# Fitting a minibinder to a YwqK family antitoxin

How do you bind a surface where charged side chains lie among aromatic rings? Charges need partners to replace the water they lose, while rings favor close packing. This YwqK family antitoxin, from a toxin-antitoxin system of a Gemmatimonadota bacterium, presents both across its strands and loops.

Target sequence: MTRILSLIGVVLVVGCGGPEPRDMETLQDPEPRDMGTLRGVDGLYLNPEEGQPYSGPVFGENNGKRMTGYLRDGKWDGPFESYHENGQLRRRGTYKDGVEDGPVEEYYDNGQVYEKGTYKDGEPCGEWFEGRTVTYDPC

Starting 83-residue minibinder: MEKLREEHRKKYAKEQYEYAKKLYEKYQKGEIEASELGFFANLPPIGGKALRPVRKNMKELAEFLDPVKLMKLELKELKKLLK

In silico complex, binder last:
């Protein structure tokens, strides 16, 4: 049985690489990991050093399109954002255990809304805009 | 309006197709194993909700098809969306 494993292109403002937080002077998330350095195996993003599932912030770029997100145990979990080639927001959403769960916004490269709504367990729910208002089952 | 939405959807389908095709080509060259082909279940939705039935079917078929057959089917389905 095989899971779908996805790789999203990479580029981002390079985060300053520092030790993991435990210093009280600064409490911050780890620097985002370049997704191009992870391995996609059997539906999981793995740390290539020892093959364990990666957890933490990531960044990516493909063909000039940037993205940022969070992985937990090798799966998308948390906020996700991607951008058009011109730098404007393309998509903003939220994942839980590898599937979309929560609000989502998607835009054309001119900033106009393409689609906006909510996912529950990977399915659209509630009120949506998709060029017109559409109503799905309640979330 | 109708044309703009279709262009947007095709742009996403093209991006997904090109990514999937690059992975498959790496497999054919022996640069990655079949287990690294995987599905795009974790990929952010491409082209809005219009593409979700295709992705959902691929996820369901993953329980019955090996990764290589499933990737070939996914490439075929994505290519249809580019027409």
């Amino acid at each position: 049985m095989t899971r779908i494993l996805s790789l999203i292109g990479v580029v981002l403002v390079v985060g300053c690489g520092g030790p993991e937080p435990r210093d009280m002077e600064t409490l911050q998330d780890p620097e985002p990991r370049d997704m191009g350095t992870l391995r996609g195996v059997d539906g999981l993003y793995l740390n290539p050093e020892e093959g364990q599932p990666y957890s933490g912030p990531v960044f990516g770029e493909n063909n000039g399109k940037r993205m940022t997100g969070y992985l937990r145990d090798g799966k998308w979990d948390g906020p996700f954002e991607s951008y058009h080639e011109n730098g404007q927001l393309r998509r903003r959403g939220t994942y839980k255990d590898g599937v979309e769960d929560g609000p989502v916004e998607e835009y054309y490269d001119n900033g106009q809304v393409y689609e906006k709504g909510t996912y529950k367990d990977g399915e659209p729910c509630g009120e949506w805009f998709e060029g017109r208002t559409v109503t799905y089952d309640p979330c | 309006m109708e044309k703009l939405r279709e262009e947007h959807r095709k742009k996403y389908a093209k991006e997904q197709y090109e990514y999937a095709k690059k992975l498959y080509e790496k497999y054919q060259k022996g640069e990655i194993e079949a287990s690294e082909l995987g599905f795009f279940a974790n990929l952010p939705p491409i082209g809005g909700k219009a593409l979700r039935p295709v992705r959902k079917n691929m996820k369901e078929l993953a329980e019955f098809l090996d990764p290589v057959k499933l990737m070939k089917l996914e490439l075929k389905e994505l290519k249809k969306l580019l027409k």

All structures and outcomes here come from computation, not measurement. Each mutant alters the working design, the best binder so far, and is compared with it.

## Mutant 1

Do Leu4 to Phe and Glu63 to Asp make the association less stable? No, predicted stability is about the same. Leu4, in helix 1, rests against the target's Tyr108, which Phe only grazes. Asp63, in helix 3, makes little contact, and new contacts with target Tyr45 in the shifted pose bring no net gain.

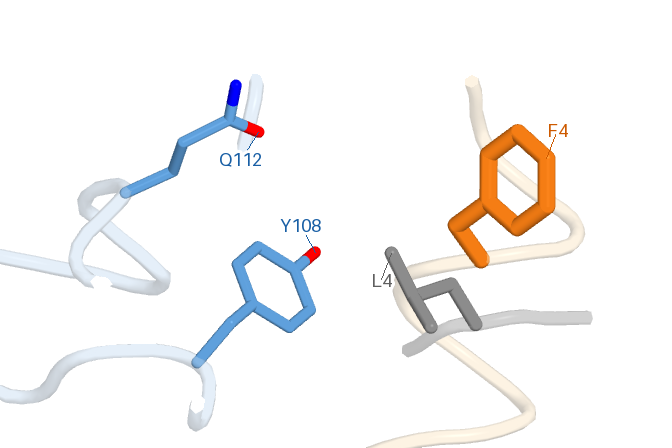
Leu4 (gray) to Phe (orange), with target Tyr108 and Gln112 (blue). Each close-up shows one of several predicted models, with close polar atoms joined by dashes; the description keeps to bonds found in a majority of the models.

## Mutant 2

Would Leu4 to Val, Arg5 to His and Glu15 to Ala make the binder better? Probably not; it looks far worse, and cannot be placed reliably. Arg5 forms a salt bridge with target Glu115, as Glu15 does with target Lys65 and Arg90. Removing both charges may unmoor helix 1.

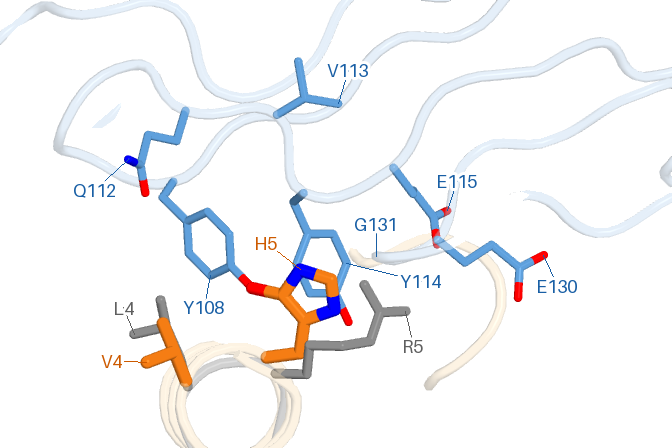
Arg5 to His and Leu4 to Val, with target Tyr108, Tyr114, Glu115 and Glu130.

## Mutant 3

Would Arg5 to Glu and Pro67 to Met strengthen the binder's grip? No, the predicted grip weakens. Glu5 touches target Gly131 but gives up arginine's salt bridge and its hydrogen bonds to the target backbone at Tyr114 and Glu130. An acid probably suits this acidic patch poorly. Position 67, in helix 4, makes no lasting contact.

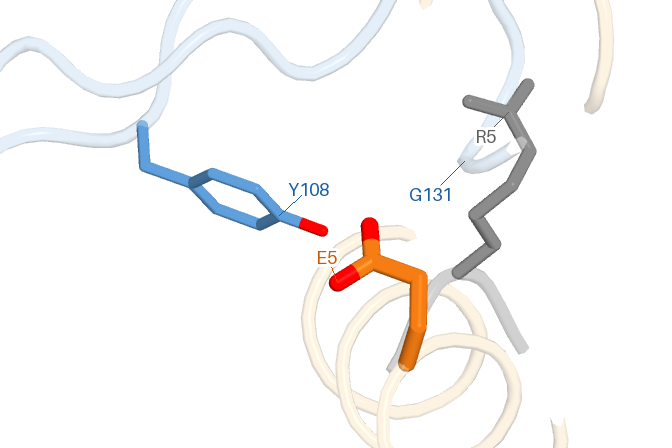
Arg5 to Glu, with target Tyr108 and Gly131.

## Mutant 4

Do His8 to Phe, Gly47 to Leu and Gly48 to Asp improve recognition of the target? No, predicted recognition worsens sharply, leaving no trustworthy pose. Phe cannot replace the hydrogen bond from His8, in helix 1, to target Glu106. Both loop glycines skim that same glutamate, so added bulk or charge may also interfere.

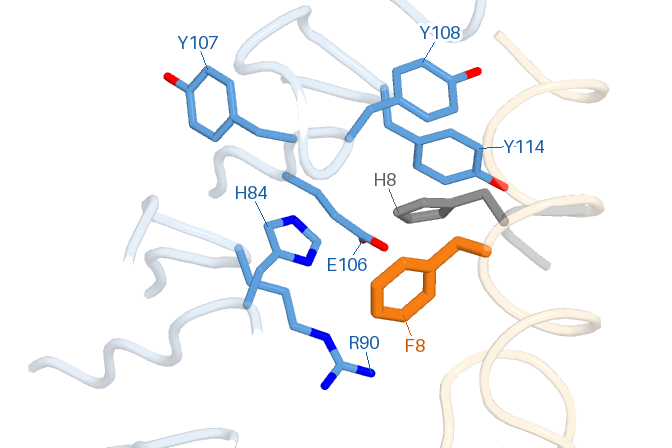
His8 to Phe on the earlier pose, with target Glu106, Tyr108 and Tyr114.

## Mutant 5

Do Leu4 to Gly and Tyr19 to Phe destabilize the association? No, computed stability hardly changes. Glycine gives up most of the packing against target Tyr108, while Phe19, further along helix 1, just brushes target Asn62. The leucine's contact seems dispensable.

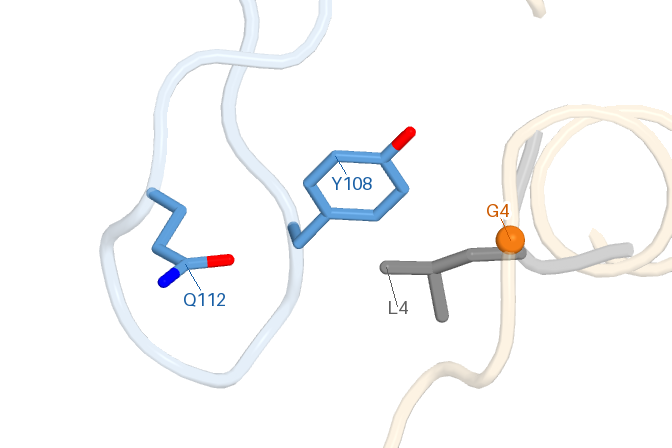
Leu4 to Gly, with target Tyr108 and Gln112.

## Mutant 6

Would Glu36 to Pro and Glu63 to His improve the binder? Probably not; it looks worse. Neither position makes firm contact, but the binder shifts and its Ser35 loses a backbone hydrogen bond to target Asp42. Proline's rigid ring may distort this part of helix 2.

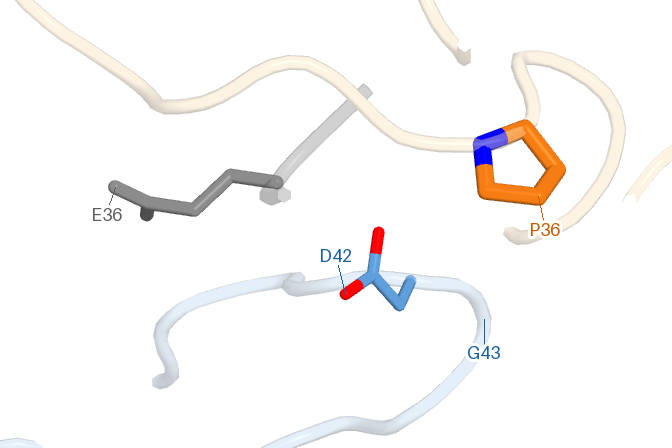
Glu36 to Pro, with target Asp42 and Gly43.

## Mutant 7

Would Arg5 to Ser and Arg52 to Asn tighten the grip? No, the modelled grip weakens, and the pose becomes uncertain. Arg5 pairs with target Glu115; Arg52, in helix 3, pairs with target Glu100 and lies against target Tyr119. Short, neutral replacements cannot form those salt bridges, and either loss could be responsible.

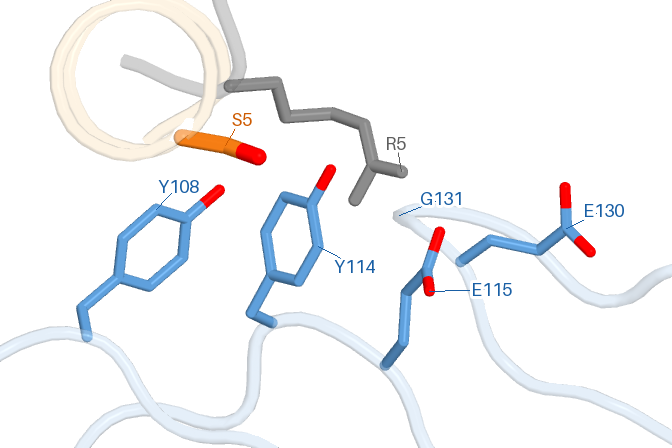
Arg5 to Ser on the earlier pose, with target Tyr114, Glu115 and Glu130.

## Mutant 8

Do Gly48 to Ala and Lys49 to Tyr confer better recognition? No, predicted recognition is essentially unaffected. In the loop, Lys49's salt bridges to target Glu115 and Glu130 give way to tyrosine packing against Glu115, while Ala48 makes only glancing contact. The positive charge appears replaceable.

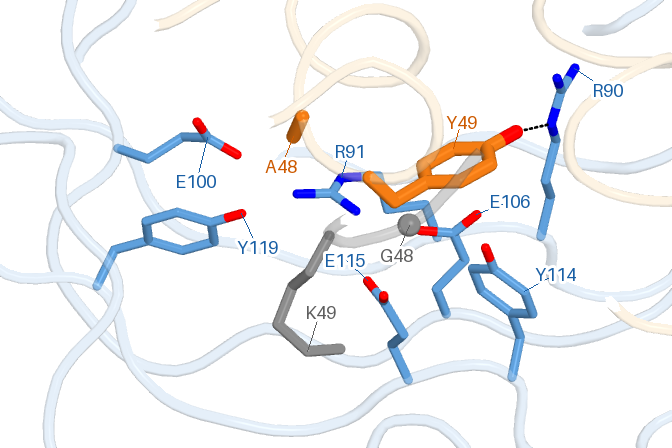
Lys49 to Tyr and Gly48 to Ala, with target Arg91, Glu100 and Glu115.

## Mutant 9

Do His8 to Trp, Lys11 to Pro and Leu43 to Lys make the association less stable? Yes, it is predicted to be much less stable. No dependable pose emerges to show why. Tryptophan may crowd His8's place against target Tyr108 and Tyr114, proline may break helix 1, and Lys43 adds a loop charge near target Trp76.

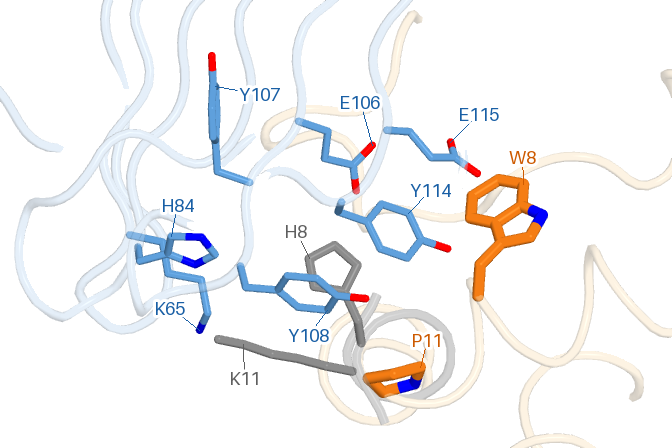
His8 to Trp and Lys11 to Pro on the earlier pose, with target His84, Tyr108 and Tyr114.

## Mutant 10

Would Leu4 to Met and Glu63 to Arg make a better binder? Probably not; it looks unchanged. Methionine keeps the hydrophobic contact with target Tyr108, and Arg63 finds no steady partner. The binder's Tyr12 loses its hydrogen bonds to target Arg90 and Glu106 without evident cost.

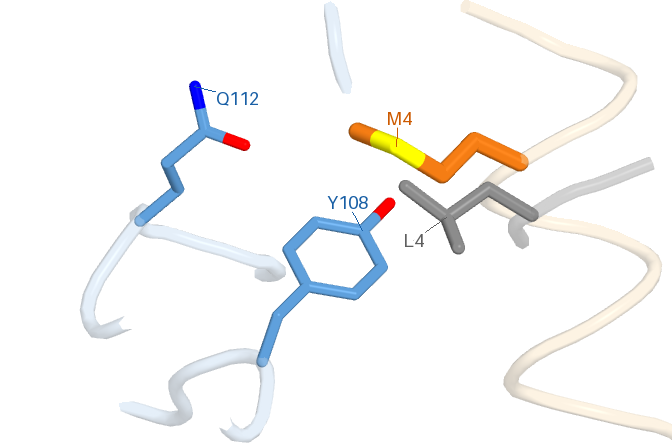
Leu4 to Met, with target Tyr108 and Gln112.

## Mutant 11

Would Arg9 to Leu and Ser35 to Glu strengthen the grip? Yes, predicted binding strengthens, and this becomes the working design. Position 35, in helix 2, trades its backbone bond to target Asp42 for a salt bridge with target Arg39 and packing against target Val41. Charge pairing plausibly helps, but the pose also shifts, and Leu9 may contribute despite only grazing target Tyr114, as arginine does.

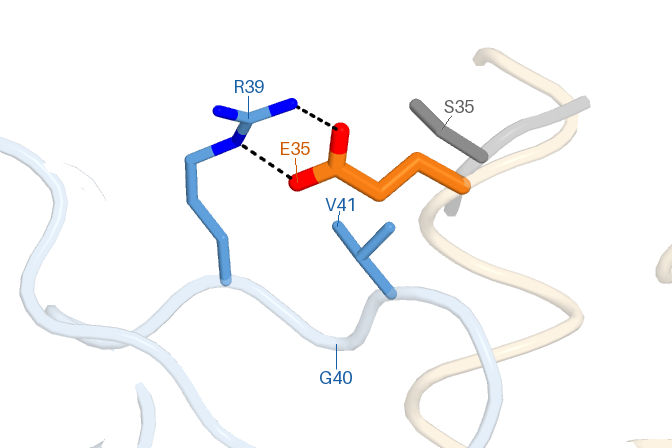
Ser35 to Glu, with target Arg39, Gly40 and Val41.

## Mutant 12

Do Leu43 to Ile and Ile46 to Ser improve recognition? No, computed recognition is far worse. In the working design's loop, Leu43 nestles against target Met35, Asn62 and Met67, and Ile46 also meets Asn62. Their backbones bond to target Tyr45 and Arg90, respectively. Both replacements make only faint contact, suggesting a poorly seated loop.

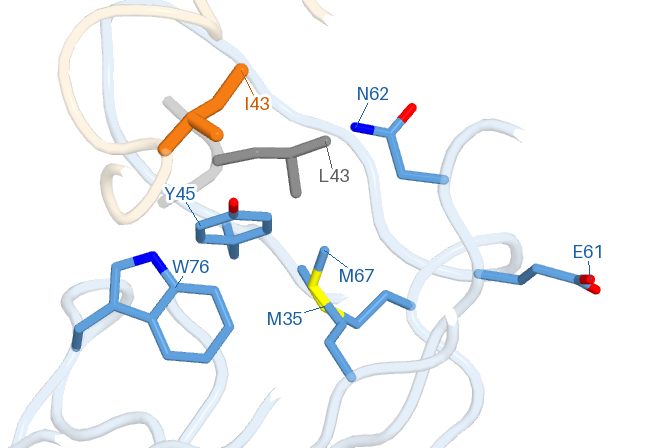
Leu43 to Ile, with target Met35, Tyr45, Asn62 and Met67.

## Mutant 13

Do Gly48 to Glu and Lys49 to Leu destabilize the association? Yes, predicted stability falls. Glu48 gains a salt bridge to target Arg91 but approaches target Glu100, which may repel it. Leu49 loses lysine's bridge to target Glu130 while gaining contact with target Val104 and Glu106. This mutant alone cannot separate their effects.

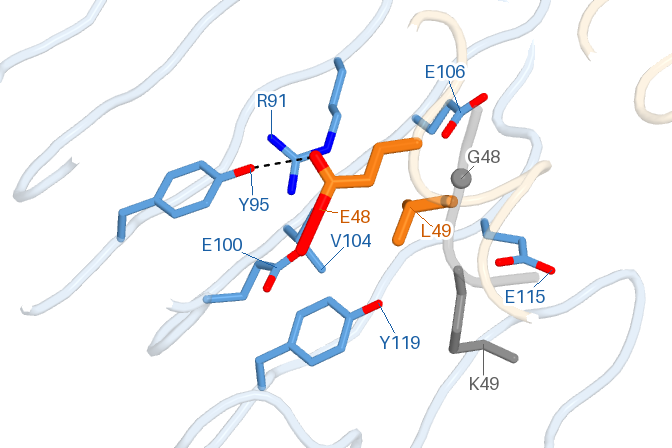
Gly48 to Glu and Lys49 to Leu, with target Arg91, Glu100, Val104 and Glu106.

## Mutant 14

Would Glu35 to Asp, Phe39 to Trp and Asn42 to Glu make the binder better? Probably not; it looks much worse. Asp35 keeps the bridge to target Arg39, but Trp39 loses contact with target Met35, and positions 39 and 42 both lose backbone hydrogen bonds to target Tyr45. Added bulk and charge may spoil helix 2's fit.

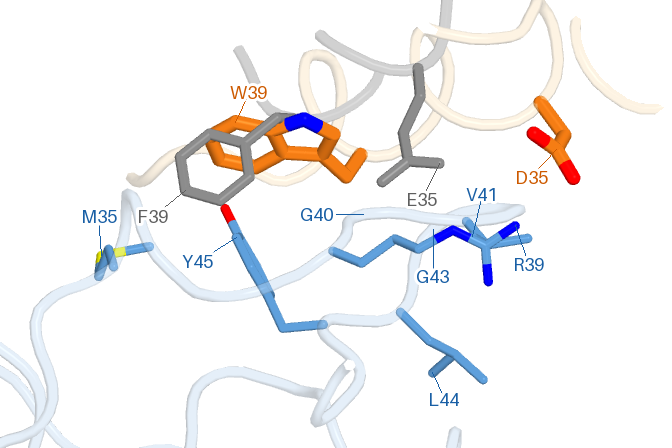
Phe39 to Trp and Glu35 to Asp, with target Met35, Arg39 and Tyr45.

## Mutant 15

Would Leu43 to Gln and Lys49 to Leu tighten the grip? Yes, modelled binding strengthens, and both join the working design. Gln43 leaves leucine's packing partners to lie against target Tyr45. Leu49 again gives up a salt bridge and fits against target Val104, Tyr119 and Trp128, suitable neighbors for a nonpolar side chain. Mutant 13 shares these Leu49 contacts, so the difference probably lies in gaining Gln43, keeping Gly48, or both.

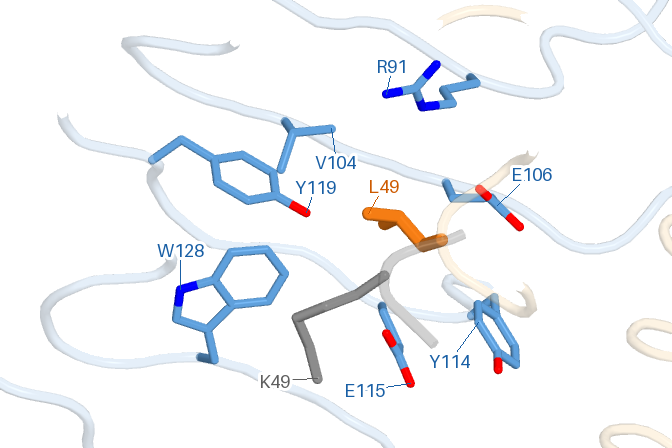
Lys49 to Leu, with target Val104, Tyr119 and Trp128.

## Mutant 16

Do Tyr12 to Phe and Gln43 to Tyr confer better recognition? No, predicted recognition worsens greatly. Phe12, in helix 1, still touches target Arg90 and Glu106 but lacks the hydroxyl that bonds to them. Tyr43 loses glutamine's close fit against target Tyr45. Since mutant 10 tolerates losing Tyr12's bonds, the ring at 43 is the likelier culprit.

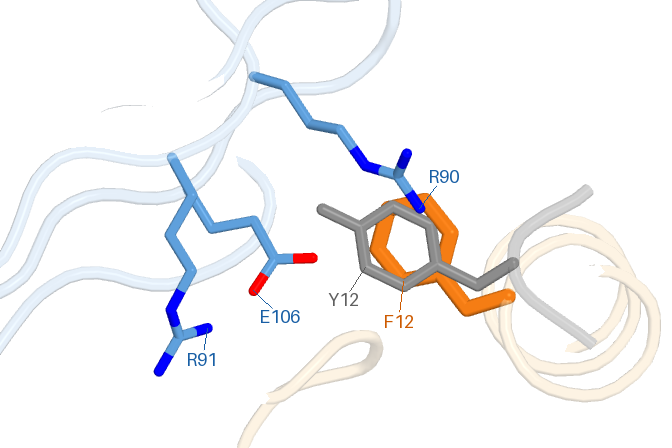
Tyr12 to Phe, with target Arg90, Arg91 and Glu106.

## Mutant 17

Do Lys21 to Gln, Gly48 to Glu and Lys83 to Glu make the association less stable? Yes, computed stability drops. Position 21, in helix 1, and terminal position 83 lack steady contacts. Like glycine, Glu48 merely brushes target Arg91, so it may bring a poorly compensated charge near target Glu106.

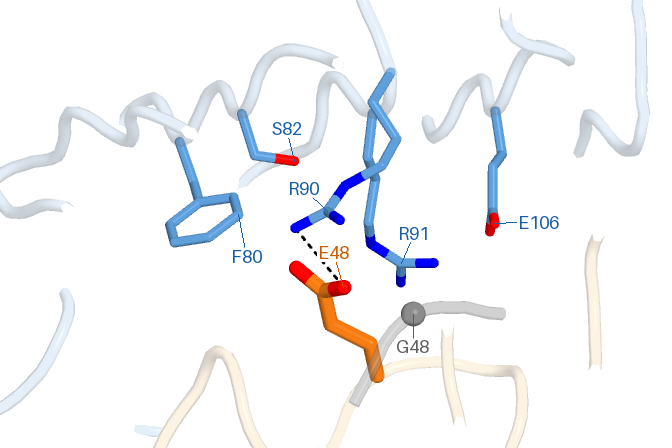
Gly48 to Glu, with target Arg90, Arg91 and Glu106.

## Mutant 18

Would Tyr12 to Ala, Lys21 to Gln and Ala62 to Lys improve the binder? Probably, yes; the prediction is better, and all three are kept. Alanine gives up tyrosine's packing and hydrogen bonds with target Arg90 and Glu106, while neither Gln21 nor Lys62, in helix 3, engages the target. The contacts do not explain this gain.

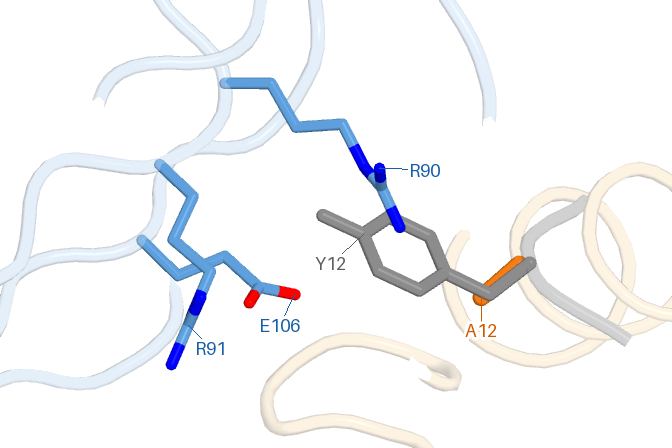
Tyr12 to Ala, with target Arg90, Arg91 and Glu106.

## What the target wants

Mutant 18 is the best design overall, predicted to be far better than the start. It carries Arg9 to Leu, Tyr12 to Ala, Lys21 to Gln, Ser35 to Glu, Leu43 to Gln, Lys49 to Leu and Ala62 to Lys.

Final sequence: MEKLREEHLKKAAKEQYEYAQKLYEKYQKGEIEAEELGFFANQPPIGGLALRPVRKNMKELKEFLDPVKLMKLELKELKKLLK

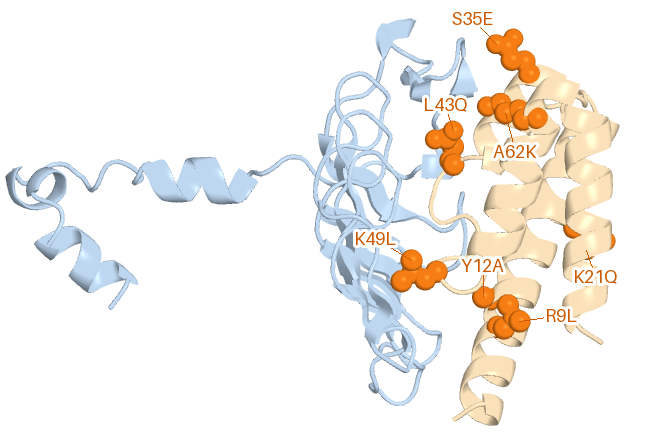
The final complex, with the target pale blue, the binder pale orange and mutated side chains as orange spheres.

Along helix 1, the predictions favor complementary polar groups: the binder's Arg5, His8, Lys11 and Glu15 meet the target's Glu115, Glu106, Asp109 and Arg90, respectively. Binder position 4 is tolerant, and 12 needs no ring.

In helix 2, they favor an acid near target Arg39, with Phe39 and Phe40 against target Tyr45. In the final pose, the binder's Glu36 supplies that salt bridge, while its Glu35 sits near the like charge of target Asp42.

Further along, they favor Gln43 together with a nonpolar Leu49, a small residue at 48, Pro44 and Pro45 against target rings, and Arg52 pairing with target Glu115 and Glu130.

Because mutations arrive in groups, the warnings are tentative. The predictions favor keeping Arg5 and avoiding large rings at 8, prolines at 11 or 36, acids at 48, and changes that loosen binder residues 39 to 46 from the surface around target Tyr45.